# Designing a minibinder against PqqD

The target is coenzyme PQQ synthesis protein D (PqqD) from Eubacteriales.

Target sequence: MIRARDGFVMQKMLDEYMIIATGENADHFRKIIQTNETGAFYWGMIEKGTTFEKLIAVSMERYVDLDEPTARQDIGEFLESISPAIETIQ

Starting binder sequence: MSVDLEALIRYADEEMLERFLELADLFELREEEGEDEVTITLRAKPGVPIERLKFAASVLIQVFIGENGEYVDVEVEKDDERREIIIRFRRR

The two are predicted to dock like this:
């Protein structure tokens, strides 16, 4: 299961999105993670807790021409880009 | 001023601070305090596209939230006519 760590929030910034640290994390994590509308869509699922396979399945429903190998690669890259703000729990 | 050099140093790393300071000559900064709201406005100087200010606005949001935690409801707008980015911080 993949979920957002406590103390990270997504903030809309005009046509872009930011993931920023809040609370106690703001003293240690002083960087901004930028993403786009697709990343914001995935973040909505990650906040509630999700799986890699569920992200793939939902992405293929949302984007008609997206095949599984491409979705798997794109979501993997996205998760790596936001890795400081997420955790994997078994 | 809610966002000053001390707050920038505390809540932005060196790279973000350096990039913010490089952009500082390109806009004017205004802060307005209301009863339940703080508004920070970045107005682009003549000839500067608003898009050049997005990073600076992002830094100000992060620093303000770090300094003032209780203002967690943030809205951002742009005004193309005035060439401004307007950030509103309200109590939740």

All structures and outcomes here are computed predictions, not experimental measurements.

## Around target I20 and the R30–I32 loop

Binder A12 grazes target R30, and binder M16 rests against target K31 and I32. What does A12G+M16F do?

Prediction: The mutant is predicted to bind far worse, so the starting design remains the current lead. No reliable bound structure emerges. Glycine may loosen the binder's loop, or phenylalanine may fit poorly, but the two effects cannot be separated.

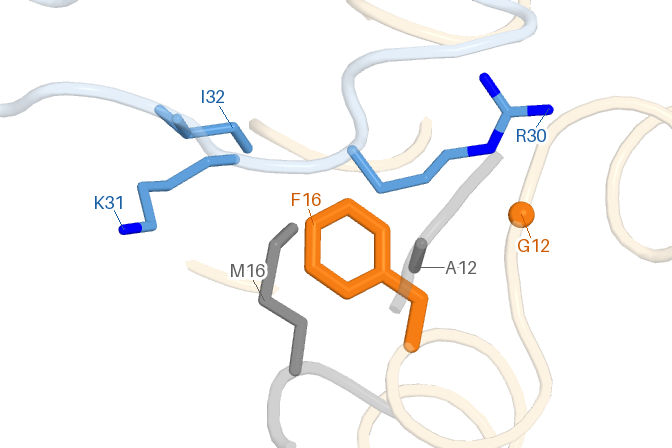
A12G+M16F, with old side chains in gray, new ones in orange, and target R30, K31 and I32 in blue. The close-ups each come from a single predicted structure, whose polar contacts are dashed; the discussion ignores those that don't recur across predictions.

Binder Q62 lies against target I20 and I32 and hydrogen-bonds to the backbone of target R30. How does Q62A fare?

Prediction: It ranks higher and becomes the current lead. Alanine gives up the hydrogen bond but still touches both isoleucines, suggesting that a small nonpolar group suits this hydrophobic patch.

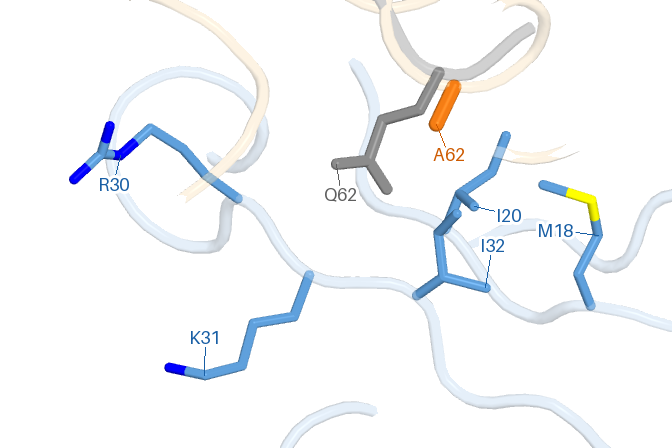
Q62A with target M18, I20, R30, K31 and I32.

Binder D13 contacts target R30 and K31, with a hydrogen bond between backbones to the former and a salt bridge to the latter. What follows from D13S?

Prediction: Predicted binding is much weaker, and the replacement is dropped. Serine only brushes target R30, whose backbone-mediated bond with binder A12 gives way to one with binder R10. Aspartate probably helps position this binder loop.

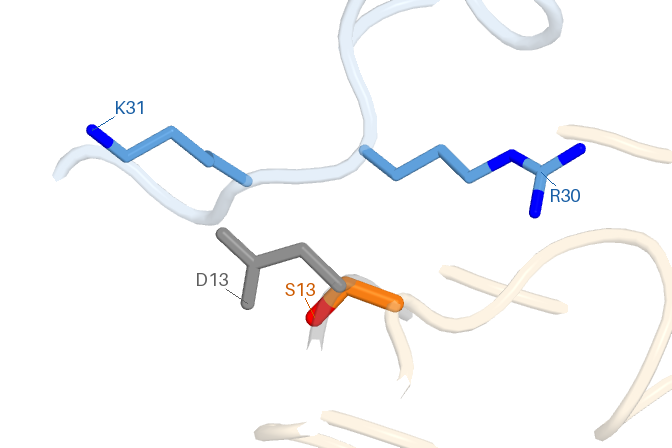
D13S with target R30 and K31.

Binder G66, in helix 3, makes only faint contact with target A26. What is the effect of G66S?

Prediction: This mutant is predicted to bind more tightly, so the current lead now carries Q62A+G66S. Serine hydrogen-bonds to the backbone of target A21, plausibly anchoring the helix. Binder I65 also gains contact with target Q11, while binder K54 loses target M13.

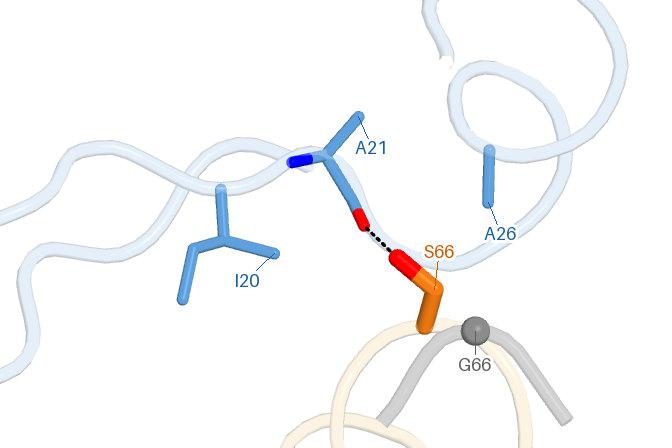
G66S with target I20, A21 and A26.

## The target's strands and neighboring loops

Binder A62 sits on target I20 and I32, and binder V74, in strand 3, on target Q11. How does A62W+V74Y compare?

Prediction: It ranks far lower and is not kept. Tryptophan adds contacts with target R30 and K31, and tyrosine hydrogen-bonds to target Q11 and the K12 backbone. However, binder R10, Y11 and K54 lose their contacts with target D27, A26 and L14, respectively. The added bulk may shift the whole binder.

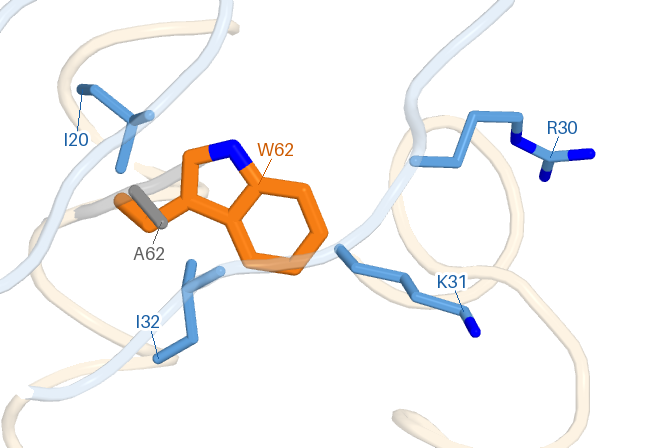
A62W with target I20, R30, K31 and I32.

Binder Y11 leans on target A26, while binder K54 touches target L14 and forms salt bridges with target D15 and E16. What does Y11I+K54F do?

Prediction: The pair is predicted to be very harmful, and the current lead stands. Isoleucine only skims target A26 and R30. Phenylalanine meets target M13 and L14 but has no charge to pair with the acids. Either loss could account for the result.

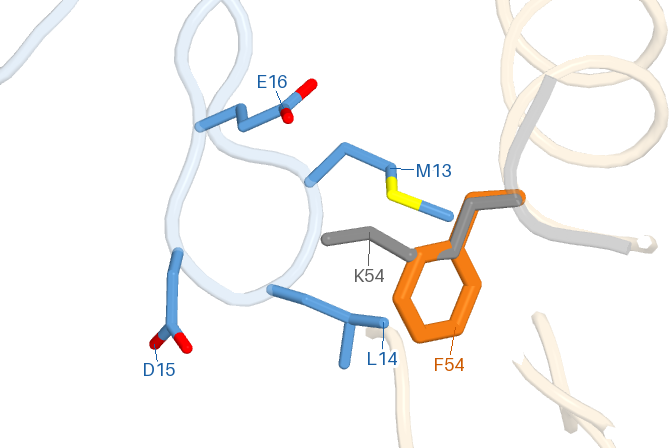
K54F with target M13, L14, D15 and E16.

Binder E70, in a loop, lightly touches target V9 and T22. What happens with E70G?

Prediction: Predicted binding is far weaker, so glutamate stays. Glycine retains only a faint contact with target T22. Farther away, binder Y11 gains hydrogen bonds, but binder R10 loses its salt bridge to target D27, and binder D13 its backbone bond to target R30. A more flexible loop may change how the binder sits.

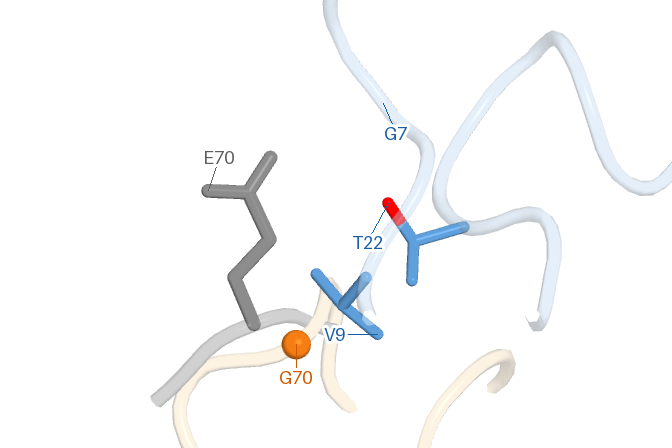
E70G with target G7, V9 and T22.

In helix 3, binder A62 contacts target I20 and I32, and binder I65 contacts target Q11 and I20. Where does A62L+I65N rank?

Prediction: It ranks much lower and is set aside. Leucine keeps alanine's partners, but asparagine scarcely reaches target I20, and binder S66 loses its bond to target A21. Crowding at position 62 and lost hydrophobic packing at 65 are both plausible causes.

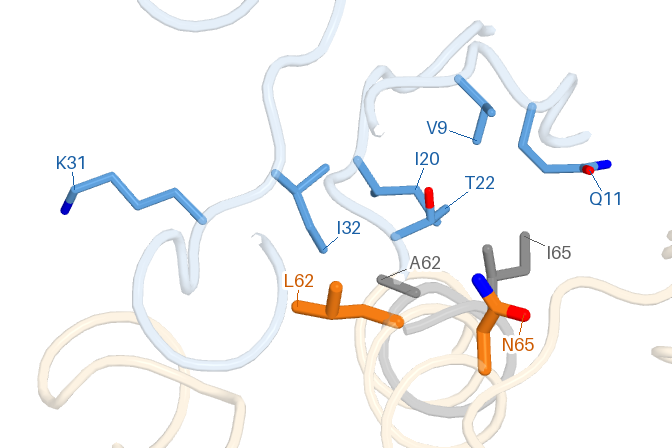
A62L+I65N with target V9, Q11, I20, T22, K31 and I32.

Binder K54 touches target L14 and pairs with target D15 and E16, while binder I65 rests on target Q11 and I20. What comes of K54R+I65N?

Prediction: The mutant is predicted to bind much worse and is discarded. Its placement on the target is too uncertain to read contacts from. Arginine preserves the charge and I65N appears in both this mutant and the previous one, which casts suspicion on asparagine, although it is never tested alone.

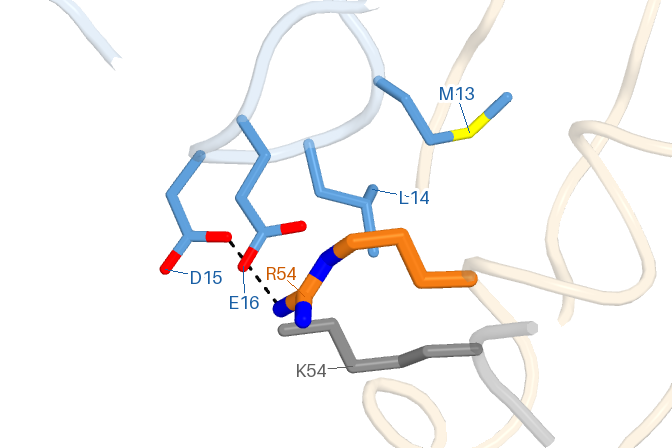
K54R with target M13, L14, D15 and E16.

## Binder helices 1 and 2 and the loop between them

In the current lead, binder D13 touches target R30 and K31 and shares a backbone hydrogen bond with R30, but shows no salt bridge. What does D13S do now that G66S is present?

Prediction: Again it is predicted to be very harmful and is dropped. Serine hardly meets target R30, and binder I9, R10 and Y11 lose their contacts with target R30, D27 and A26, respectively. Aspartate's role therefore seems to extend beyond charge pairing to shaping the loop.

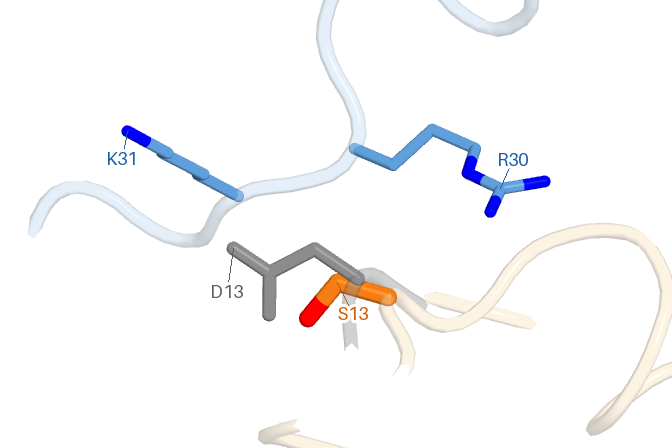
D13S, made alongside G66S, with target R30 and K31.

Binder E18, in helix 2, has no persistent contact with the target. What is expected of E18R?

Prediction: It ranks far lower, leaving the current lead unchanged. Arginine finds no stable partner either, yet binder R10 and Y11 lose their contacts with target D27 and A26, and binder D13 its backbone bond to target R30. Direct contacts do not explain this; the charge reversal may disturb the binder's own helices.

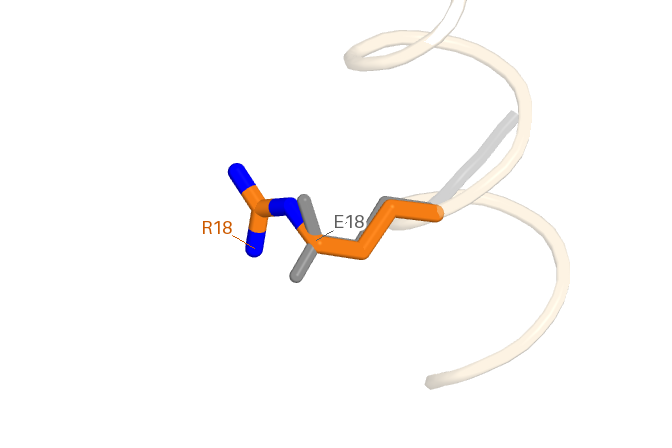
E18R, with no target residue near enough to draw.

Binder I9, in helix 1, hydrogen-bonds through its backbone to target R30. How does I9S fare?

Prediction: The replacement is predicted to be harmless, ranking about the same, and is not carried forward. The bond survives, probably because it needs no particular side chain. Binder E70 also gains a hydrogen bond to target T22.

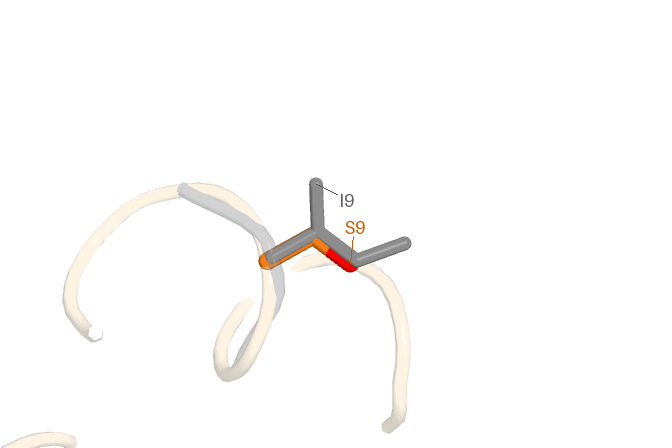
I9S, with no target residue close enough to show.

Binder D13 lies against target R30 and K31, its backbone bonded to that of R30. What does D13W change?

Prediction: Predicted binding is much weaker, so aspartate is retained. Tryptophan rests on target R30 without the backbone bond, and helix 1 loses contacts with target A26, D27 and R30. Like serine, it apparently cannot hold the loop as aspartate does.

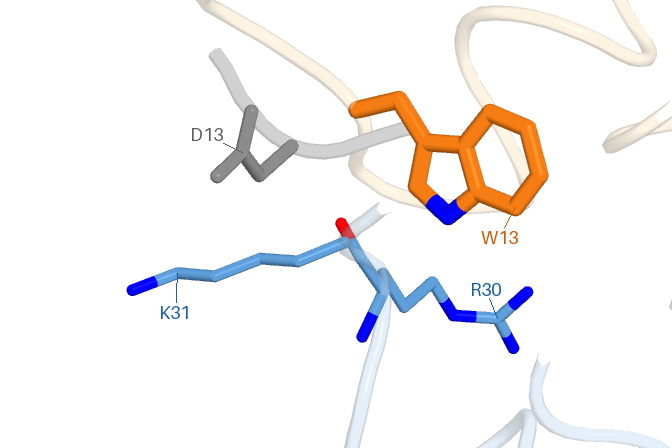
D13W with target R30 and K31.

## The strand-facing surface and the scaffold behind it

Binder E70 just reaches target V9 and T22. What is the effect of E70D?

Prediction: The mutant is predicted to bind more weakly and is not adopted. Aspartate keeps the charge but only grazes target V9. Together with E70G, this suggests that glutamate's length matters, though such light contacts are a thin explanation.

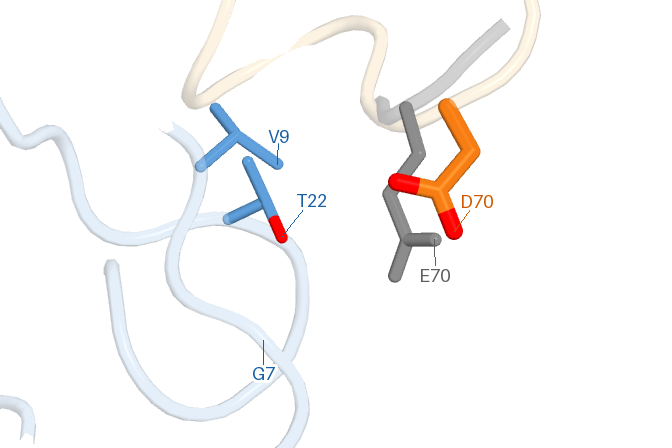
E70D with target G7, V9 and T22.

Binder A62 nestles against target I20 and I32. How does A62I compare?

Prediction: It ranks far lower, and alanine stays. Isoleucine touches the same pair, but binder I9, A12 and D13 all lose their backbone bonds to target R30. A larger side chain here probably pushes the binder out of position, which fits the results with glutamine, tryptophan and leucine.

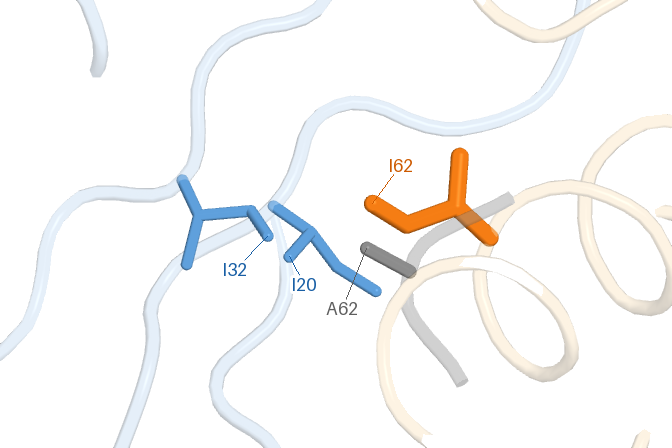
A62I with target I20 and I32.

Neither binder D4, in a loop, nor binder F27, in strand 1, makes lasting contact with the target. What does D4S+F27Y do?

Prediction: This mutant is predicted to bind better and becomes the current lead. Neither new residue steadily touches the target. Binder D13 trades packing against target K31 for a salt bridge, and the backbone of binder V74 gains a hydrogen bond to target Q11. The benefit is presumably indirect and cannot be assigned to either replacement.

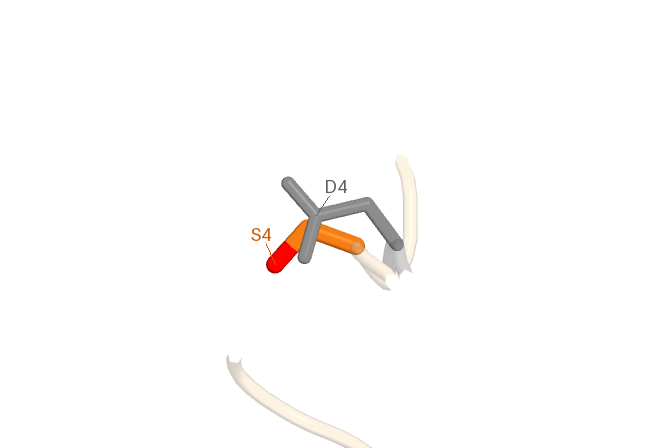
D4S, with no target residue near enough to draw.

## The whole interface

The best design carries D4S+F27Y+Q62A+G66S. It is predicted to bind far better than the starting design, and its interface is modelled with confidence.

Final binder sequence: MSVSLEALIRYADEEMLERFLELADLYELREEEGEDEVTITLRAKPGVPIERLKFAASVLIAVFISENGEYVDVEVEKDDERREIIIRFRRR

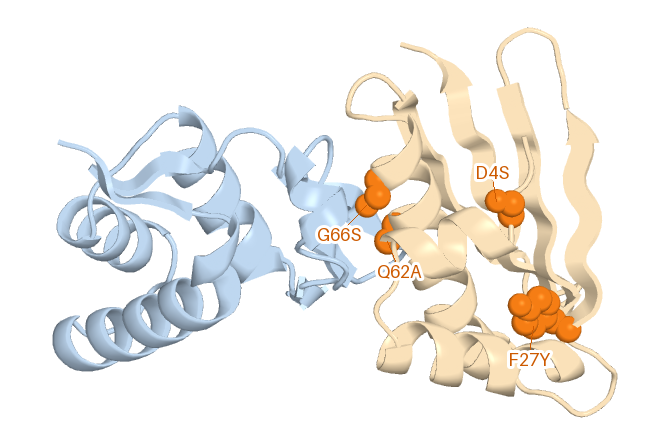
The final complex, with the target in pale blue, the binder in pale orange and side chains that differ from the start as orange spheres.

Along the target's strands, the predictions favor a closely fitting, largely nonpolar helix 3. Binder A57, S58 and I61 cover target M13 and M18. Position 62 does best as a small alanine against target I20 and I32, position 65 probably needs a hydrophobic side chain, and serine at 66 reaches the backbone of target A21. Nearby, binder V74, V76 and K78 cover target Q11, M13 and L14, and glutamate is preferred at binder position 70. A positive residue at 54 appears to suit target D15, though no mutant isolates it.

At the target's R30 loop, the predictions favor preserving the backbone bonds from binder I9, A12 and D13. Position 9 tolerates serine, while position 13 prefers aspartate. Flanking contacts join binder R10 to target D27, binder Y11 to target A26, and binder M16 to target K31 and I32.

On the binder, the predictions argue against adding bulk at 62, replacing D13, shortening E70 or reversing the charge of E18. They favor judging each replacement by the whole interface, since a new local contact can come at the cost of several distant ones.